Mutating a minibinder against an Acinetobacter baumannii phage protein

The starting design was a 73-residue helical minibinder that sat across several strands and neighbouring loops of its target, a phage protein from Acinetobacter baumannii. The structures and outcomes described here were all computed, and none was checked by experiment.

Target sequence: MNLLPLAKLLQTKQVGITGQTIFVNMIPISAPKGVLLRNDLPGTEIDYELPGYFKTGFVVIVRDTSFDLAEQRMQRVSEVLTLNDTTVGDFHFNYCRPKTRPNAYPMSAGNLIELAAEYSVCGYEIKGE

Starting design: NKEILKELKSLLKHNPVPFLHHVREEAKHIKDSGIKRKIRKVLSEFDDTDDKDKRKKFKELLYELMKLAEEQQ

This is the structural model for those sequences.
Amino acid sequence: MNLLPLAKLLQTKQVGITGQTIFVNMIPISAPKGVLLRNDLPGTEIDYELPGYFKTGFVVIVRDTSFDLAEQRMQRVSEVLTLNDTTVGDFHFNYCRPKTRPNAYPMSAGNLIELAAEYSVCGYEIKGE
Amino acid sequence: NKEILKELKSLLKHNPVPFLHHVREEAKHIKDSGIKRKIRKVLSEFDDTDDKDKRKKFKELLYELMKLAEEQQ
């Protein structure tokens, strides 16, 4: 699915800045902290009878210098990305919510902590004309 | 409003995602709380199934519920 509307929502709610502390699909190794939104590996199923409709999952990965800070960052993400019947730009979200609790991600190099959580999402593009 | 029902009927045939969106938006204005709740339940059930036949039946049911709501207003 297109994750940019959710990344922009996180910025609008002051969780971070896209391109600096909020990333889509890839996070720089050098980034000291932030939020990554990544599509699930299986990808989004296409329903040709429902153009612009999506029902899929994505992963949120947070990075920070301690478990407490990473947990706080993940909590801020969950508060913003828990959506019910909500329009964000050209997209309507029927729901968006955590599917799993945060879990420790395998360590990257250095002193950085990463937590990951799976999200379930369903919605559609409003202007699918 | 009969113009809304004409638009919904056309969307049901030709543009199923805009149809669902219009039903969702118009349902906000329904005064009968029973009909409104039933529409929301059917929209939720539409999202919960991958069965194409059930999705078709749910869309048709949504149209009939919108028609019923208009008759009571």

From the binder's second helix, Pro16 and Val17 lay against target Leu50, Val17 and His21 against target Tyr124, and Arg24 reached target Asp85. On the third helix, Phe46 rested on target Leu50 and Tyr53, while Asp47 hydrogen-bonded to the strands. Binder Asp50 and Arg55 paired with target Lys55 and Asp47, respectively. Each variant was made from, and compared with, the working design, meaning the best one up to that point.

1. Val17 was mutated to Ile and Asp47 to Val. Val17 had touched target Leu50 and Tyr124. Binder Asp47 had hydrogen-bonded to target Tyr53, Asn94 and, through a backbone bond, Lys55, and had rested against Cys122. The variant was much less likely to bind, by the model, and was dropped. It could not be placed reliably on the target. Valine has no side-chain group for hydrogen bonding, a plausible cause, though the larger Ile17 may also have fitted poorly.

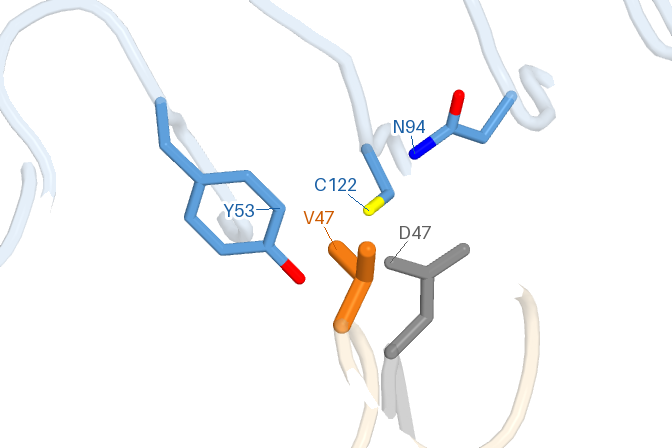
Asp47 to Val, overlaid on the earlier pose near target Tyr53, Asn94 and Cys122, with the old side chain gray, the new one orange and target residues blue. Dashes in these pictures mark polar contacts in a single prediction; the text goes by what most predictions agree on, which may be fewer bonds.

2. Arg24 became His and Phe46 became Ile. The arginine had formed a salt bridge with target Asp85, hydrogen-bonded to Asn94 and lain against His92, while the phenylalanine had covered target Leu50 and Tyr53. The pair was predicted to be very harmful, and no trustworthy complex emerged. Histidine is shorter than arginine and mostly uncharged, and isoleucine lacks a flat ring, so either could have loosened the fit.

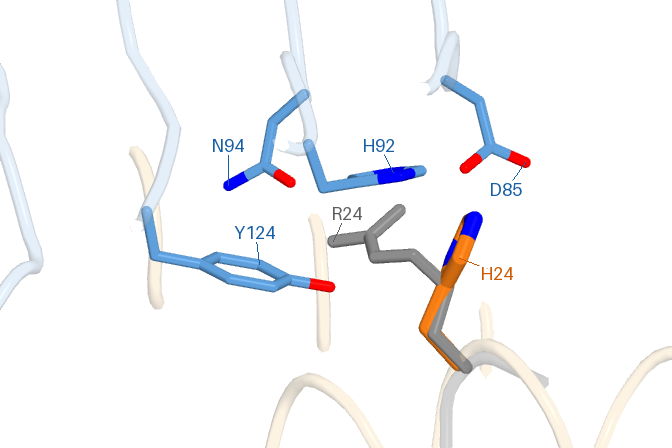
Arg24 to His, overlaid on the earlier pose, with target Asp85, His92, Asn94 and Tyr124.

3. Glu26 to Tyr was combined with Arg40 to Lys, at binder positions that had no lasting contact with the target. These mutations were predicted to be harmless but brought no gain, so the starting design stayed. Neither new side chain engaged the target, which probably explains why so little changed.

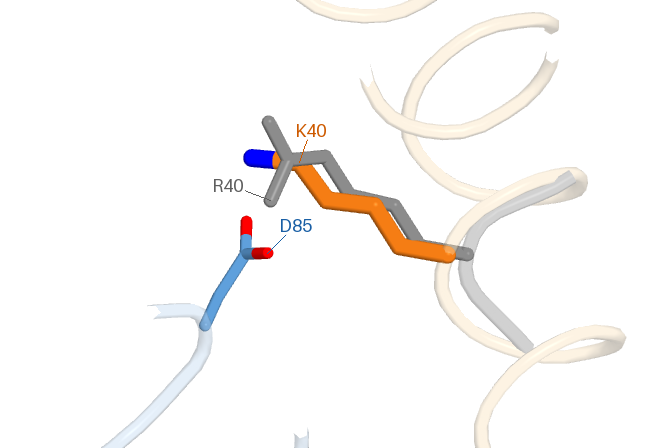
Arg40 to Lys, with target Asp85.

4. Arg24 was changed to Asn and Lys36 to Ala. Arg24 had contacted target Asp85, His92 and Asn94, and Lys36 had no steady partner. By the model, the variant was about as likely to bind as the working design, and it was not adopted. Asn24 hydrogen-bonded to target Asp85, and Ala36 made no contact. Binder Lys28 now formed a salt bridge with Asp85, perhaps making up for the arginine, although binder Glu25 also brought a like charge close to it.

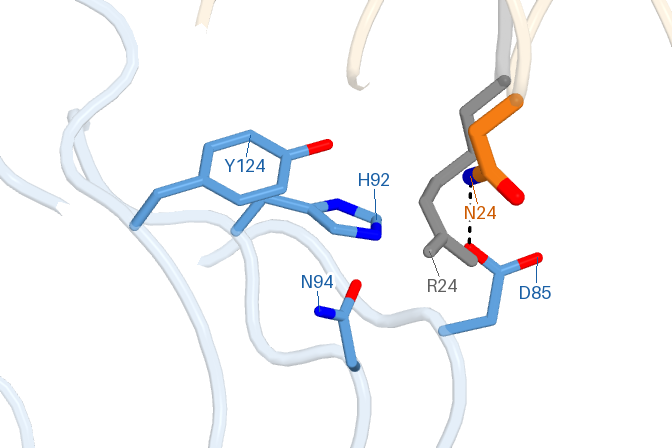
Arg24 to Asn, with target Asp85, His92, Asn94 and Tyr124.

5. His21 was mutated to Tyr and Arg55 to His. His21 had hydrogen-bonded to target Tyr124 and touched Ile126. Binder Arg55 had paired with target Asp47 and leaned on Leu50, but also sat near the positive charge of target Lys55. The variant was expected to be a far stronger binder and became the working design.

Tyr21 lost the hydrogen bond but lay against target His92, Tyr124 and Ile126, while His55 only grazed Leu50. Binder Val17 gained contact with target Tyr53, and binder Leu20 with Tyr124. The larger ring may have covered the strands better, and removing the arginine may have eased repulsion at the cost of a salt bridge. The two effects could not be separated.

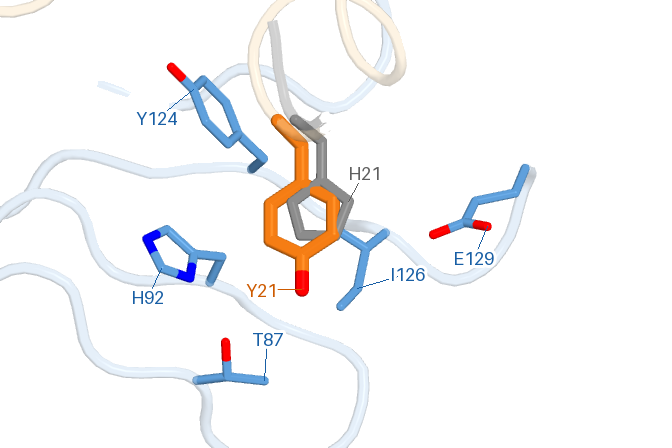
His21 to Tyr, with target Thr87, His92, Tyr124, Ile126 and Glu129.

6. Binder Asp47 became Asn and Asp50 became Glu. The first had hydrogen-bonded to target Tyr53, Asn94 and Lys55, and the second had formed a salt bridge with that lysine. The model made this variant much less likely to bind and found no dependable position for it. Conservative as the mutations looked, asparagine removes a charge and turns an acceptor into a donor, and glutamate moves its charge further out. Either might have upset a closely fitted polar network.

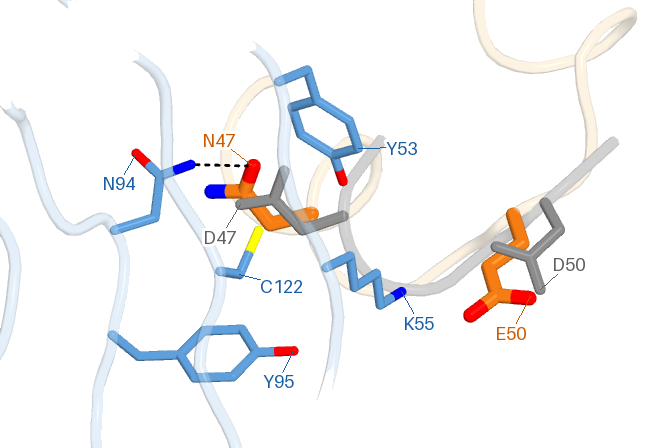
Asp47 to Asn and Asp50 to Glu, with target Tyr53, Lys55, Asn94, Tyr95 and Cys122.

7. Pro18, which had no steady target contact, was changed to Asn, and Phe46, which rested on target Leu50 and Tyr53, to Met. Together they were predicted to be very harmful, leaving the binding position uncertain. Flexible methionine may have been a poor substitute for a rigid ring, though losing the proline could also have altered the start of the second helix.

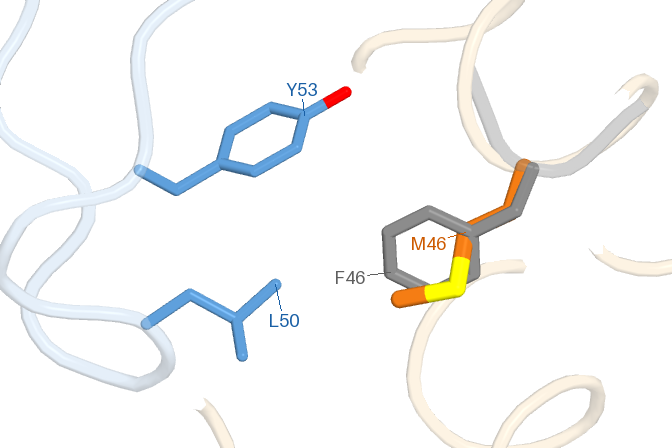
Phe46 to Met, with target Leu50 and Tyr53.

8. Pro18 to Asp was paired with Tyr21 to Phe. The proline had stood clear of the target, while the tyrosine had lain on target His92, Tyr124 and Ile126. A much weaker binder was expected, with no convincing complex. Phenylalanine keeps the ring, and no hydrogen bond had been seen for the tyrosine's hydroxyl, so the contacts did not explain the loss. The new negative charge at position 18 was another possible cause.

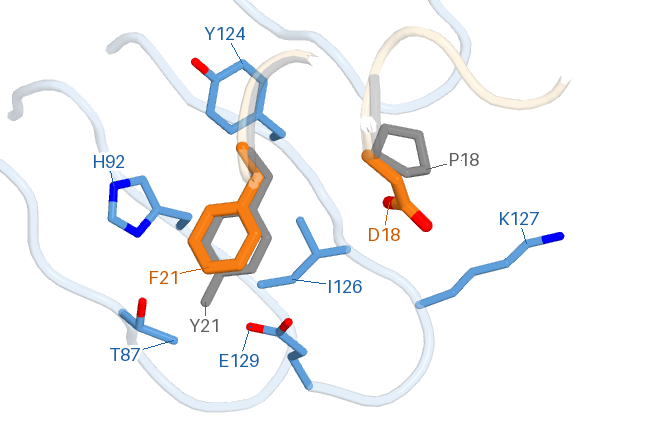
Tyr21 to Phe and Pro18 to Asp, with target Thr87, His92, Tyr124, Ile126, Lys127 and Glu129.

9. Val17 was mutated to Arg and binder Asp47 to Trp. The valine had nestled among target Leu50, Gly52, Tyr53 and Tyr124, and the aspartate had hydrogen-bonded to target Tyr53, Asn94 and Lys55. This variant was far less likely to bind, by the model, and had no well-defined placement. Both new side chains were probably too large, and they put a charge into a nonpolar site and a bulky ring into a polar one.

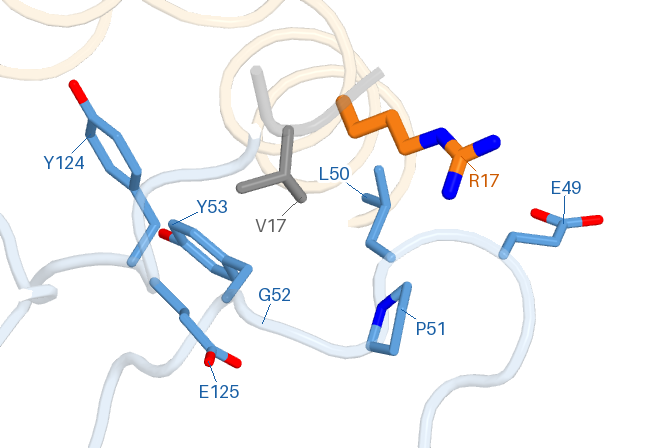
Val17 to Arg, with target Leu50, Pro51, Gly52, Tyr53 and Tyr124 among the surrounding residues.

10. Lys38 became Arg and the terminal Gln73 became Asn, neither having held a contact with the target. The mutations were predicted to be harmless, without any advantage, and were not kept. Both new residues stayed off the interface and preserved the old chemistry, consistent with that result. Elsewhere, binder His55 settled against target Leu50.

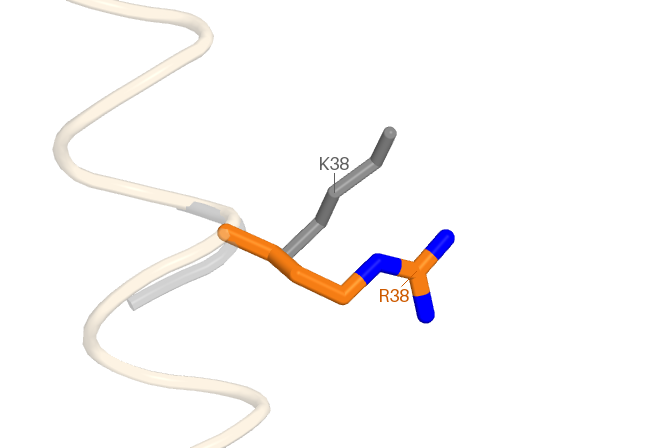
Lys38 to Arg, with no target residue near enough to be drawn.

11. Phe46 to Met was combined with Lys59 to Gln. Phe46 had covered target Leu50 and Tyr53, whereas Lys59 had only brushed Leu50. The variant was expected to be a much weaker binder, and the model could not settle on a pose. Met46 had now fared badly with two different partner mutations, which suggested that the ring mattered, although it was never changed alone.

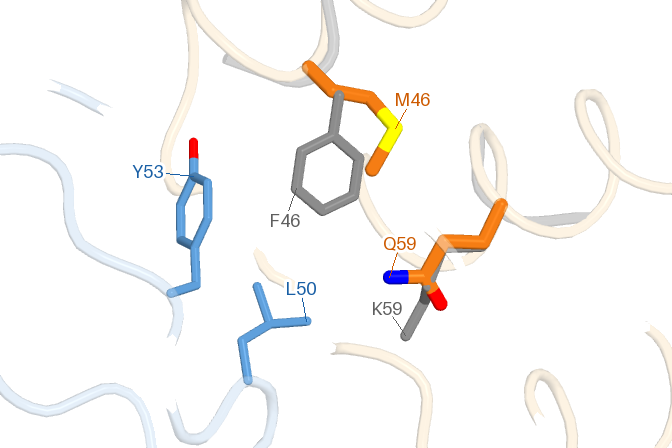
Phe46 to Met and Lys59 to Gln, overlaid on the earlier pose, with target Leu50 and Tyr53.

12. Arg24 was changed to Ser and Glu25 to Arg. Arg24 had bonded to target Asp85 and Asn94 and touched His92, while Glu25 had sat near the like-charged Asp85. The combination was predicted to be very harmful, and no reliable complex was obtained. Serine was probably too short to reach these partners, and an arginine one position along apparently could not take over.

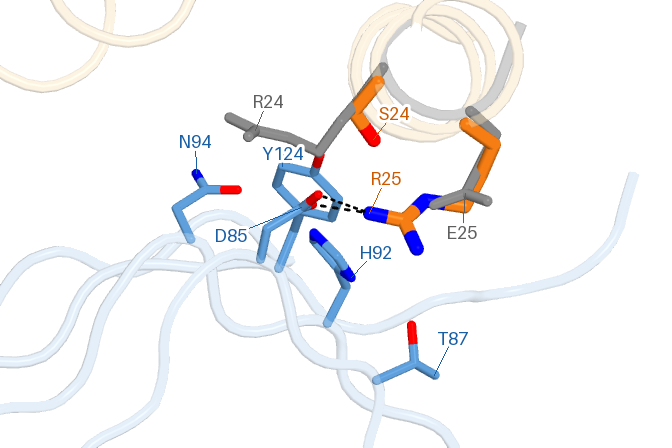
Arg24 to Ser and Glu25 to Arg, with target Asp85, Thr87, His92, Asn94 and Tyr124.

13. Tyr21 became Lys and Lys52 became His. The tyrosine had rested on target His92, Tyr124 and Ile126, and the lysine had made only glancing contact with target Asp47 and Glu49. By the model, binding was much less likely, and the binder's placement was unclear. A narrow, charged chain would cover the ring's patch poorly, though the loss of a positive charge near two target acids could have contributed.

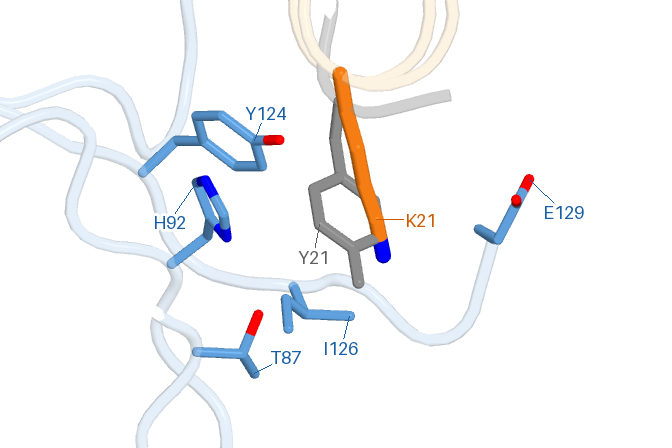
Tyr21 to Lys, with target Thr87, His92, Tyr124, Ile126 and Glu129.

14. Val17 to Leu was paired with Leu20 to Phe. Both binder residues had touched target Tyr124, and Val17 had also met Leu50, Gly52 and Tyr53. The result was expected to be a far weaker binder, with no credible docked structure. Both positions stayed hydrophobic but grew, so crowding around Tyr124 was a likely reason.

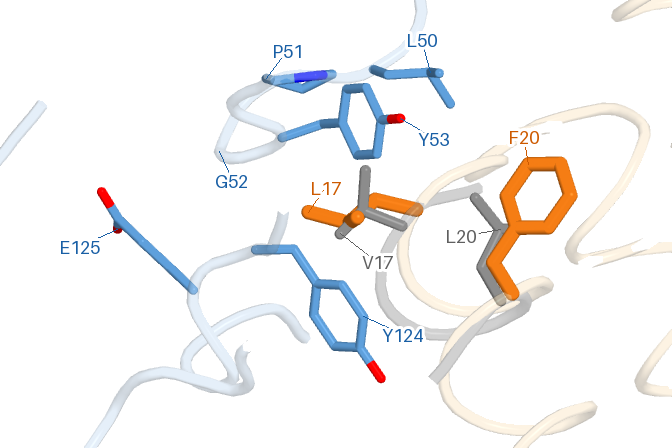
Val17 to Leu and Leu20 to Phe, with target Leu50, Gly52, Tyr53 and Tyr124 among the surrounding residues.

15. His22 was mutated to Arg and Glu71 to Ala, at positions with no steady hold on the target. The pair was predicted to be helpful, and this variant became the working design. Neither new residue formed a lasting contact, so the interface did not explain the gain. Both mutations made the binder more positive, which might have suited the acidic residues around the site.

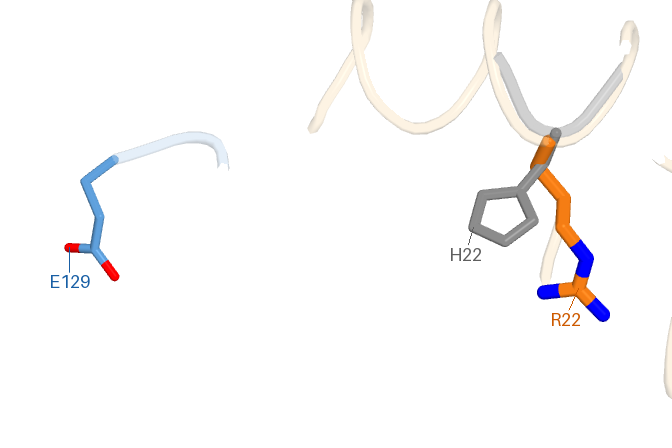
His22 to Arg, with target Glu129.

16. Leu20 became Ile and Thr49 became Trp. Leu20 had leaned on target Tyr124, and Thr49, in a binder loop, had made a backbone hydrogen bond with target Lys55. The variant was much less likely to bind, by the model, and could not be positioned with confidence. Tryptophan may have crowded or reshaped the loop, or isoleucine's branching may have spoiled the fit against Tyr124.

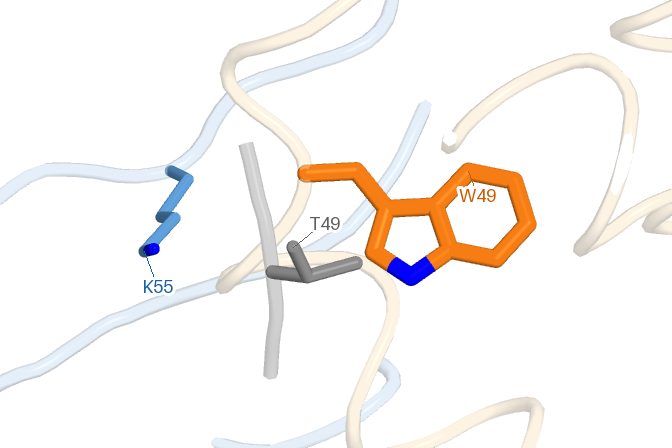
Thr49 to Trp, with target Lys55.

17. Arg24 to Asn was combined with Glu45 to Gln. Arg24 had still been engaging target Asp85, His92 and Asn94, while Glu45 had no regular partner. The mutations were predicted to be very harmful, and no dependable pose was found. Asn24 had been tolerated in variant 4, but in a different background and with a different partner mutation. Either the compensation seen there did not carry over, or Gln45 did damage that the contacts did not reveal.

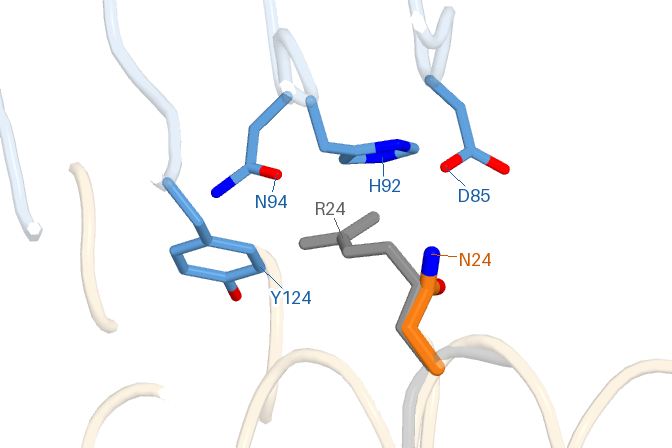
Arg24 to Asn, overlaid on the earlier pose, with target Asp85, His92, Asn94 and Tyr124.

18. Lys56 and Lys59, on the binder's fourth helix, were both changed to Arg. Lys56 had no steady contact, and Lys59 had just grazed target Leu50. The variant was expected to be a stronger binder and became the working design. Arg56 formed a salt bridge with target Glu49, Arg59 lightly touched Glu49 and Leu50, and binder His55 rested on Leu50. Arginine's longer reach and broad charged group probably suited this acidic loop, though neither mutation was tried alone.

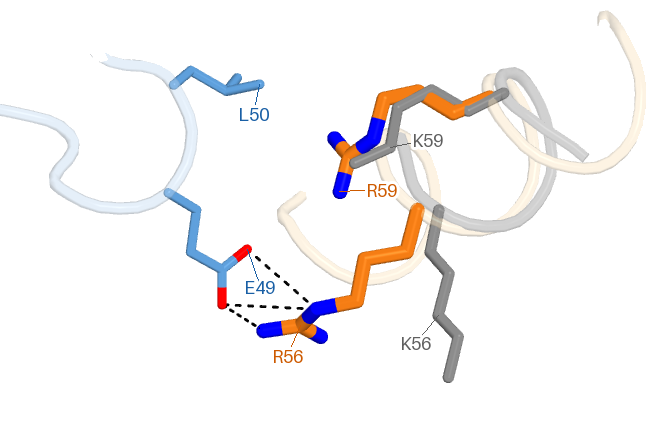
Lys56 to Arg and Lys59 to Arg, with target Glu49 and Leu50.

19. His14 became Asn and Pro18 became Ile, neither having had a steady target contact. By the model, the variant was no more or less likely to bind, and it was not kept. Asn14 stayed clear, but Ile18 touched target Ile126 and binder Arg59 settled on Leu50. Binder Lys28 paired with target Asp85, with the like-charged binder Glu25 close by. The added contacts brought no net gain, and proline itself appeared dispensable at position 18.

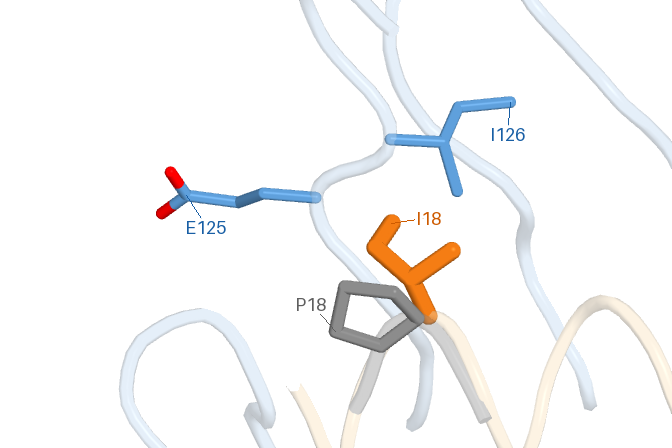
Pro18 to Ile, with target Glu125 and Ile126.

The best design overall was variant 18, which carried His21 to Tyr, Arg55 to His, His22 to Arg, Glu71 to Ala, Lys56 to Arg and Lys59 to Arg. It was predicted to be a far stronger binder than the start, with a confidently modelled interface in which binder Arg40 also paired with target Asp85.

Final design: NKEILKELKSLLKHNPVPFLYRVREEAKHIKDSGIKRKIRKVLSEFDDTDDKDKHRKFRELLYELMKLAEAQQ

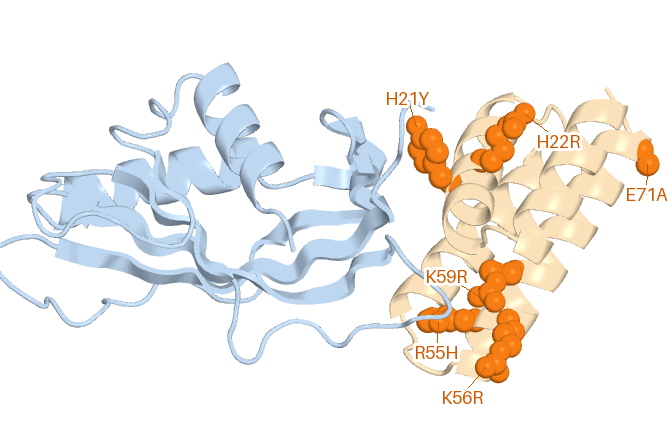
The whole final complex, with the target pale blue, the binder pale orange and side chains that differ from the start as orange spheres.

Mutations always came in pairs, so the preferences at single positions were inferences. The predictions favored a closely fitted nonpolar centre over target Leu50, Tyr53 and Tyr124, made from binder Pro16, a small Val17, Leu20 and an aromatic Phe46, with Tyr21 extending over target His92 and Ile126. Beside it they favored short polar side chains, with binder Asp47 bonding to target Tyr53 and Asn94, and Thr49 and Asp50 holding target Lys55. At the acidic edges they favored long positive side chains, with Arg24 the most dependable choice facing target Asp85 and Arg56 facing target Glu49, while binder position 55, which began near target Lys55, did well as a mostly neutral histidine. They argued against enlarging positions 17, 20 or 49, removing the ring at 46, or replacing Tyr21 or binder Asp47, even with close relatives.